A glutamate projects from one helix of the target, a bacterial Dabb family protein, placing a negative charge beside a patch of small nonpolar side chains. Our binder, an 80-residue minibinder, lies across this helical surface and reaches the neighboring strands. All structures and binding effects here are inferred by computation, not observed in experiments.

Target sequence: MLTHVVFFKLIDHSPSGAAEVRDHILALRDQIPQLRHLEAGVDVVRSERSWDVALLARFDDRAGLDAYAVHPAHVAFAEWLGPRRERSCVVDYESP

Starting binder: HHHHHEEEEEEFLEFLLELAQEARGSNVQRVAMMFFRFARRRRMSAEEFREQFRRFIERIRDRELREEFREEFYDFLFAQ

Structure prediction before any mutation:
């Protein structure tokens, strides 16, 4: 099992701006066969160290992550997100 | 699928390569995005995408620019 975790900082980090990004992430759920699990949420603590939106996705293995990355639905999302994202950070880890 | 479709795709990739040779700053991101849109239209497999991207990058003459495109590739695909 491979888990893909991404945090986003957004240009528009208002509640509505962040919710829009979350909803676009969640729209991927049924479009990509390799996605075993998909979760997204808007930060509710809003501290100085907080990011704006989190994505958590799970795949069977690295090949699943690679297929997700180039899948047309993901590419369309990444293209849509580009002008809205200030930056992101990512962790990809394996677990049983 | 048409013969003209393949000729148009080759012409597009050559045009994109010419843009890439002179890309600076935000134009690197713009050119990379055009490549990703092309890959999406073709519904490339992960293996095909990696090979096509590798060939494209290797044809860029400027070493630092090649590295900028590699970094943009990884950011776009794996930080989303």
């Amino acid at each position: 099992m491979l888990t893909h975790v991404v945090f986003f900082k957004l240009i528009d980090h208002s509640p509505s701006g962040a919710a829009e990004v979350r909803d676009h992430i969640l729209a991927l759920r049924d479009q990509i066969p390799q996605l075993r699990h998909l979760e997204a949420g808007v930060d509710v603590v809003r501290s100085e160290r907080s990011w704006d939106v989190a994505l958590l996705a799970r795949f069977d293995d690295r090949a699943g992550l690679d297929a997700y990355a180039v899948h047309p639905a993901h590419v369309a999302f990444a293209e849509w997100l580009g002008p809205r994202r200030e930056r992101s950070c990512v962790v990809d880890y394996e677990s049983p | 699928h048409h013969h003209h479709h393949e000729e148009e795709e080759e012409e597009f990739l050559e045009f994109l390569l010419e843009l890439a040779q002179e890309a600076r700053g935000s134009n690197v991101q713009r050119v990379a995005m055009m490549f990703f849109r092309f890959a999406r239209r073709r519904r490339m497999s992960a293996e095909e995408f990696r090979e096509q991207f590798r060939r494209f990058i290797e044809r860029i003459r400027d070493r630092e620019l090649r590295e900028e495109f590699r970094e943009e590739f990884y950011d776009f695909l794996f930080a989303q």

The glutamate is target E79. From the binder's second helix, R37 and R40 form salt bridges with it, and M33 rests against it. From the third helix, F49 meets target V70 and R50 pairs with target D66. The fourth helix sets F76, L77 and F78 against target L65, A69, V75 and A78, and pairs D75 with target R85. The binder's tail, A79 and Q80, makes backbone hydrogen bonds to target S88 and H4.

## Candidate 1: S45F/D75T

The S45F/D75T variant is predicted to be less able to bind than the starting design. Binder S45 only grazes target V70, whereas D75 has a salt bridge to target R85 that neutral threonine cannot make. That loss may matter, but the variant cannot be placed reliably on the target, so its contacts are unknown.

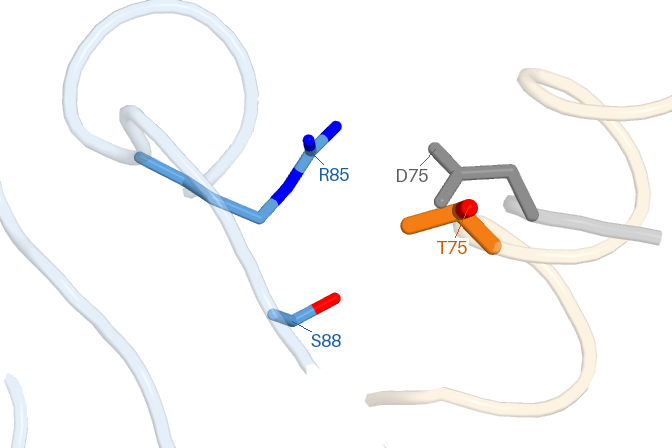
D75T near target R85 and S88, with the old side chain gray, the new one orange and target residues blue. Each close-up shows one of several predicted models, with close polar atoms joined by dashes; the text follows the consensus of the predictions, so the two can differ.

## Candidate 2: F36M/F78Y

Computed affinity following F36M/F78Y turns out higher, and both changes are kept. Flexible M36 settles against target V75, which the phenylalanine hardly reached. Y78 preserves the ring's packing on target L65 and A69 and adds a hydrogen bond to D66. Tyrosine suits such a border between nonpolar and charged surface, though either change could supply the gain.

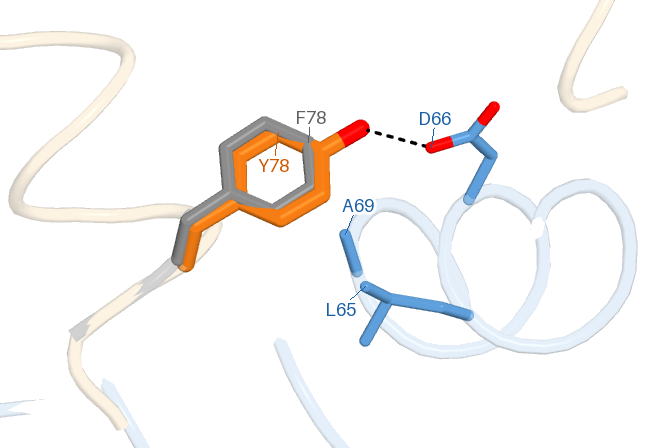
F78Y with target L65, D66 and A69.

## Candidate 3: R50A/Q80M

R50A/Q80M is modelled to perform better than the best design so far and is carried forward. Binder R50 by now only brushes target D66, so alanine gives up little. M80 retains backbone hydrogen bonds to target H4, Y68 and H74, while its packing extends from A78 to F8, L81 and R85. Covering more nonpolar surface plausibly helps.

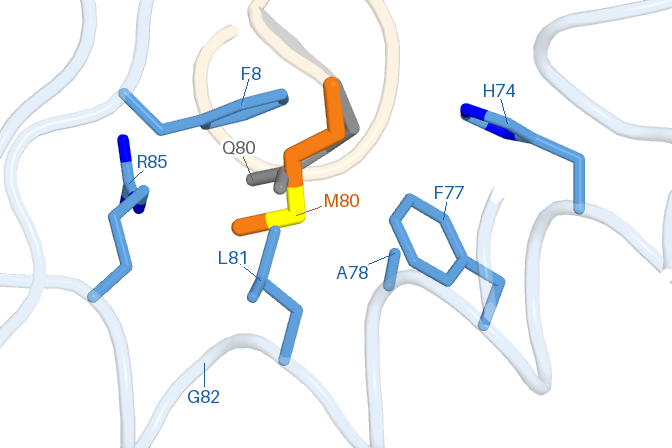
Q80M among target F8, A78, L81 and R85.

## Candidate 4: A39I/R43Q

Taken as a pair, A39I/R43Q appears to disfavor predicted binding and is dropped. Neither side chain at binder position 39 has lasting contact with the target, and position 43 skims target P72 before and after. The contacts do not explain the loss.

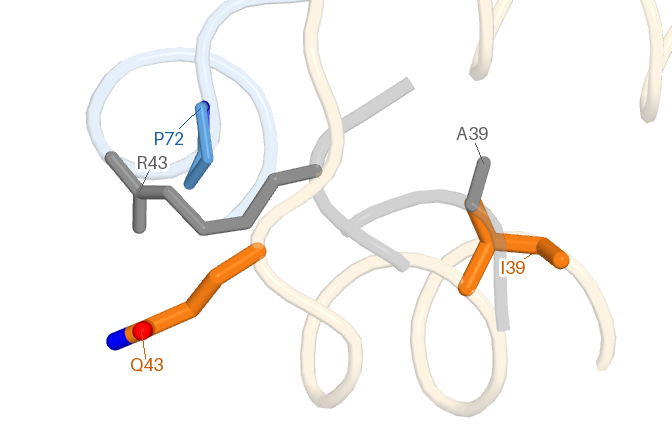
R43Q and A39I, with target P72.

## Candidate 5: F49M/A79G

F49M/A79G is expected to leave the binder less able to bind. Methionine shifts the packing at position 49 from target V70 to V75, while G79 keeps the backbone hydrogen bond to target S88. The cost could lie in losing the aromatic ring or in glycine loosening the tail.

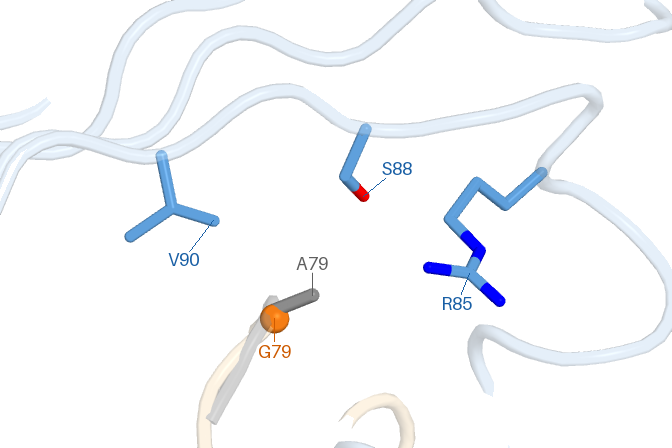
A79G beside target R85, S88 and V90.

## Candidate 6: A46G/F53M

Predicted affinity rises with A46G/F53M, and both changes stay. Binder A46 lightly touches target D66, A67 and V70; G46 grazes V70 and P72. Position 53 has no steady contact in either form. Elsewhere, binder F49 gains target V75, while R40 leaves target P72 and V75, suggesting that the benefit comes from the binder settling differently.

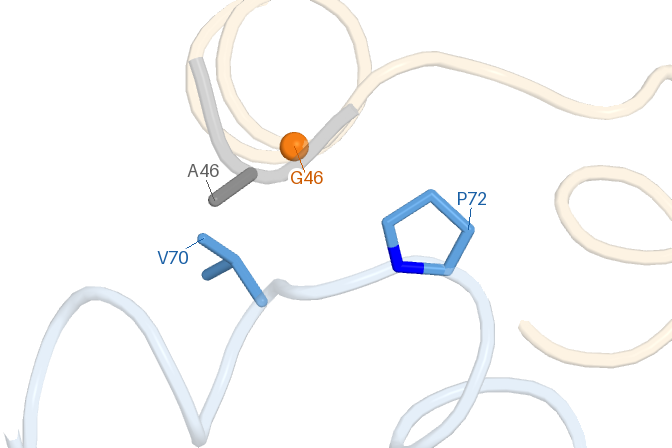
A46G near target V70 and P72, with the old binder overlaid on the new pose.

## Candidate 7: A39I/F49A

In the predictions, A39I/F49A performs far worse than the best design so far. Binder I39 stays off the interface, and A49 reaches target V70 but no longer V75. Although binder R40 and F76 gain packing, M80 loses its contact with target F8 and its backbone bond to H4. Removing the ring may disturb the fit as far away as the tail.

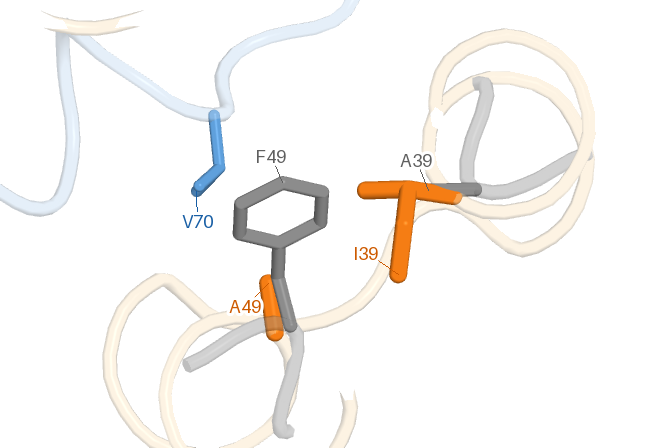
F49A and A39I with target V70, the old binder overlaid on the new pose.

## Candidate 8: H5T/A39I

Together, H5T/A39I is computed to disfavor binding strongly. Neither position engages the target before or after. Yet binder M36, D75 and L77 lose their respective contacts with target V75, R85 and A69, while F76 gains target G82. The effect looks indirect: bulky, branched isoleucine may fit the second helix poorly.

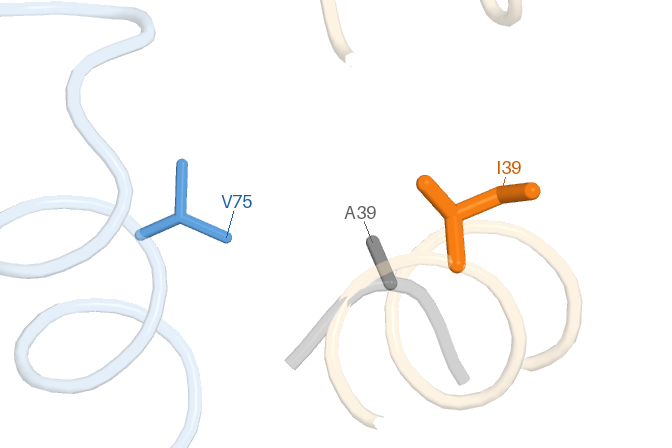
A39I with target V75.

## Candidate 9: R40H/A79L

R40H/A79L is predicted to leave the binder far less able to bind. H40 lies against target H71 and P72, giving up arginine's packing on A76 and salt bridge to E79. L79 loses the backbone bond to target S88 and makes only glancing contacts. Either lost polar interaction could contribute.

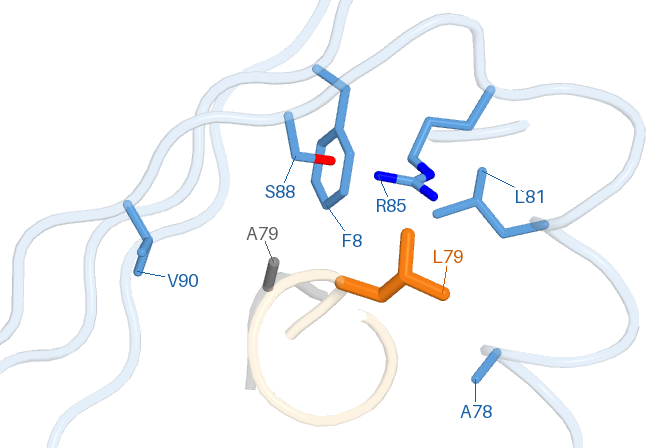
A79L near target F8, R85, S88 and V90.

## Candidate 10: R40K/F49M

Modelled affinity following R40K/F49M turns out much lower. K40 keeps the salt bridge to target E79 but not the packing on A76 and E79, and binder R37 also stops packing there. M49 holds target V75 but releases V70. New contacts from binder F76 apparently cannot compensate.

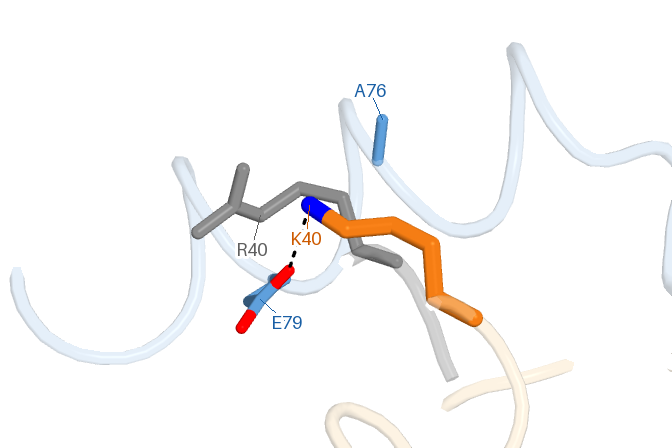
R40K with target A76 and E79.

## Candidate 11: F49S/L77W

F49S/L77W is computed to fare far worse than the best design so far. Small, polar serine replaces the ring covering target V70 and V75, and bulky tryptophan replaces the leucine on target A69. No dependable bound arrangement emerges, so lost packing and crowding remain conjectures.

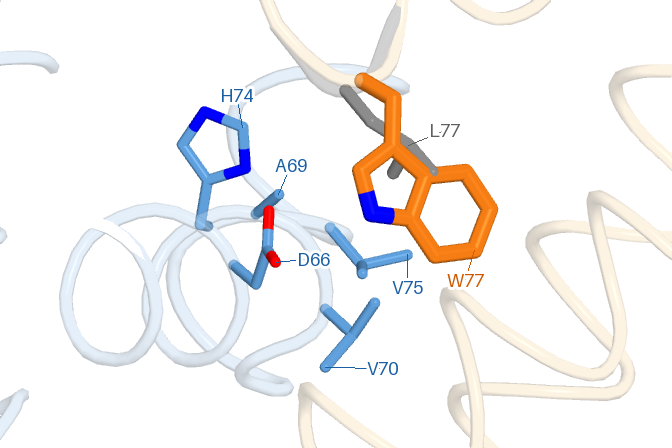
L77W near target D66, A69, V70, H74 and V75.

## Candidate 12: Y78L/A79G

In combination, Y78L/A79G appears to weaken predicted binding greatly. L78 still touches target A69 but loses L65 and D66, including the hydrogen bond. G79 again retains its backbone bond to target S88. The contacts point toward tyrosine's reach and hydroxyl group, although glycine may share the blame.

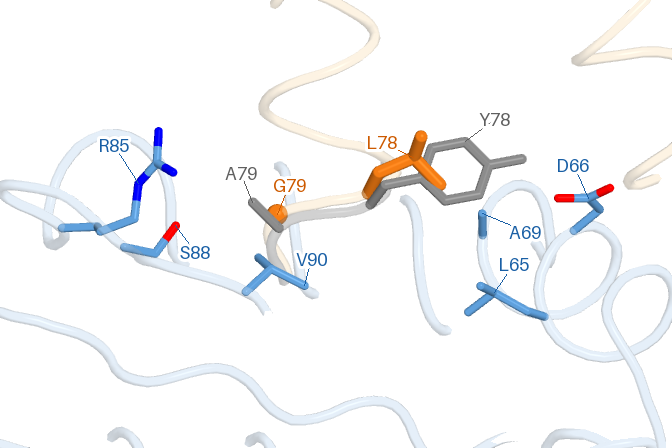
Y78L and A79G with target L65, D66, A69 and S88.

## Candidate 13: R37K/R40K

The R37K/R40K variant is expected to be much less able to bind. Each arginine both packs against target E79 and forms a salt bridge with it. K37 keeps only the packing, and K40 only the bridge. Charge is conserved, so arginine's longer reach and flat guanidinium group may be what lysine lacks here.

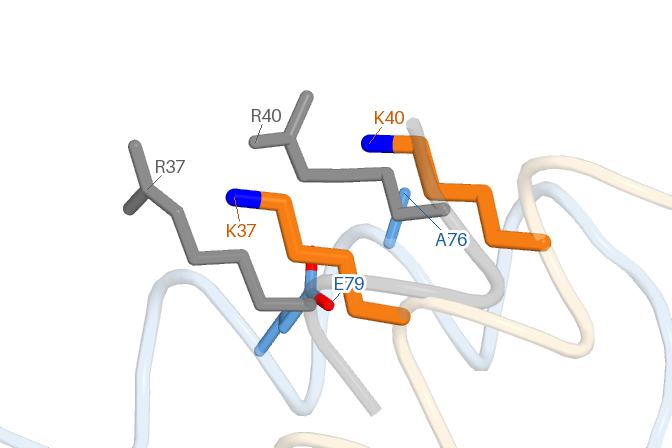
R40K and R37K beside target A76 and E79.

## Candidate 14: Q29E/G46L

Computed affinity falls steeply after Q29E/G46L. Binder position 29, previously clear of the target, now grazes its G82 and P83. L46 presses on target D66 and V70, while binder Y78 loses packing on D66 and F49 loses target V75. Leucine may win its contacts by displacing more useful ones.

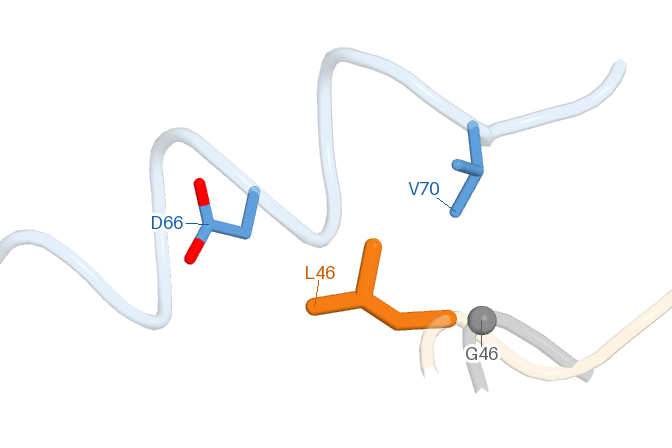
G46L against target D66 and V70, with the old binder overlaid on the new pose.

## Candidate 15: R40Y/A79L

R40Y/A79L is predicted to perform far below the best design so far. Y40 trades the salt bridge to target E79 for packing on P72. This time L79 keeps its bond to target S88 and adds contact with C89 and V90. However, binder R37, F49 and Y78 all lose some packing, which may outweigh that local gain.

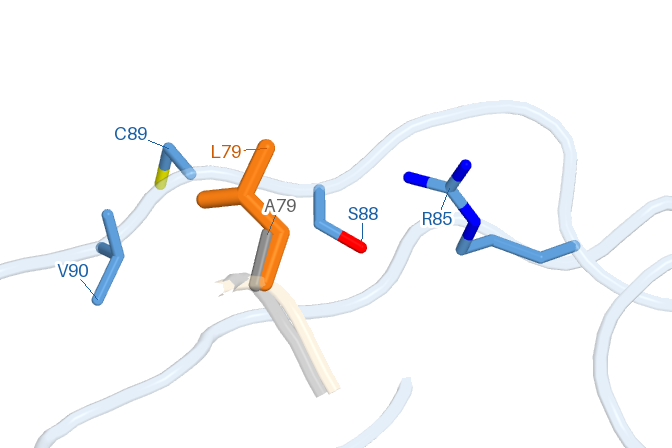
A79L with target R85, S88, C89 and V90.

## Candidate 16: R40A/M80R

Taken together, R40A/M80R appears to favor modelled binding, and both changes are kept. A40 gives up the salt bridge to target E79 and nestles against P72 and V75. R80 retains packing on target A78 and L81 and the backbone bond to H74, and adds a hydrogen bond to the backbone of A78. It loses target H4, Y68 and F8, and sits near the like charge of R85.

Meanwhile, binder F76 gains target V75 and E79, and A79 gains a backbone bond to target R85, as binder R37, F49 and Y78 shed some packing. A better overall fit may repay these losses, but neither change can be credited alone.

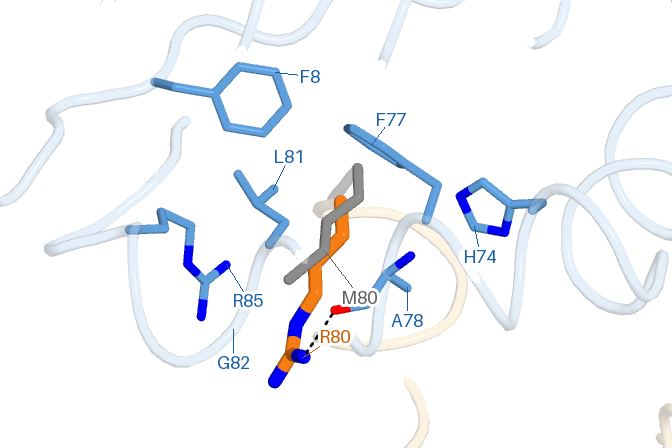
M80R among target F8, H74, A78, L81 and R85.

## Candidate 17: A39I/R80M

A39I/R80M is computed to leave the binder far less able to bind. M80 recovers target H4 and F8 but lacks arginine's hydrogen bond to the A78 backbone. Binder I39 again makes no lasting contact, while F76 comes away from target V75, A78 and E79. Since every candidate carrying A39I loses, this is no clean comparison of methionine with arginine.

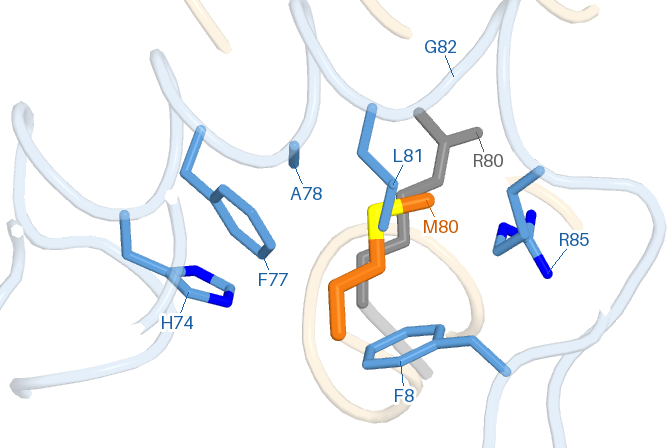
R80M among target F8, H74, A78, L81 and R85.

## Candidate 18: M44P/F49A

Predicted affinity following M44P/F49A is far lower. Binder position 44 still skims target V70, and position 49 still rests on it. Binder R37 and L77 gain packing, but M36 loses target V75 and A79 its bond to target R85. Proline may constrain the loop, or the missing ring may leave a gap.

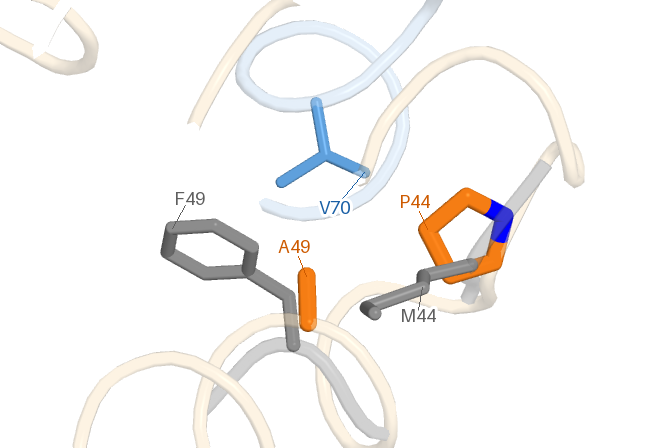
F49A and M44P with target V70.

## What the predictions favor

The best design overall is candidate 16, predicted to bind far better than the start, with a confidently modelled interface. It carries F36M/R40A/A46G/R50A/F53M/F78Y/Q80R.

Final binder: HHHHHEEEEEEFLEFLLELAQEARGSNVQRVAMMFMRFAARRRMSGEEFAEQMRRFIERIRDRELREEFREEFYDFLYAR

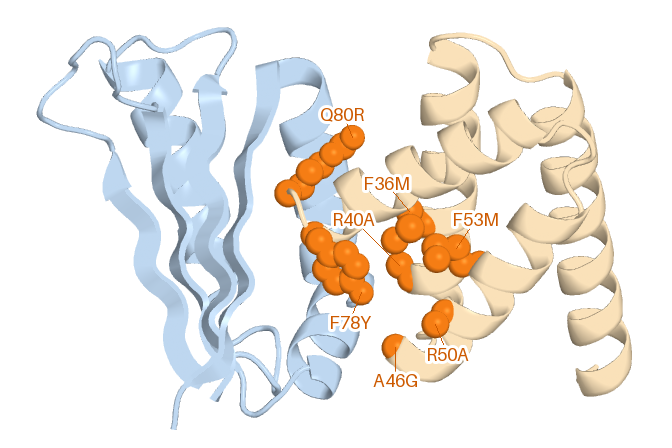
The final complex, with the target pale blue, the binder pale orange and side chains that differ from the start as orange spheres.

The predictions favor nonpolar cover for the target's helical patch, with binder M36 and F76 on target V75, F49 on target V70, and L77 on target A69. Polar partners surround it: binder R37 for target E79, D75 for target R85, and Y78, which both packs and bonds to target D66. The tail does best with alanine at 79, bonding through its backbone, and a long side chain at 80 that reaches target A78 and L81. Small residues suit binder positions 40 and 46, at least with A40 accompanied by R80 and G46 by M53.

In the binder, the predictions discourage isoleucine at 39, replacing F49, leucine at 46 or 78, glycine or leucine at 79, and lysine, histidine or tyrosine at 40. Because the changes come in pairs, these warnings are firmest where losses recur with different partners, as at positions 39 and 49.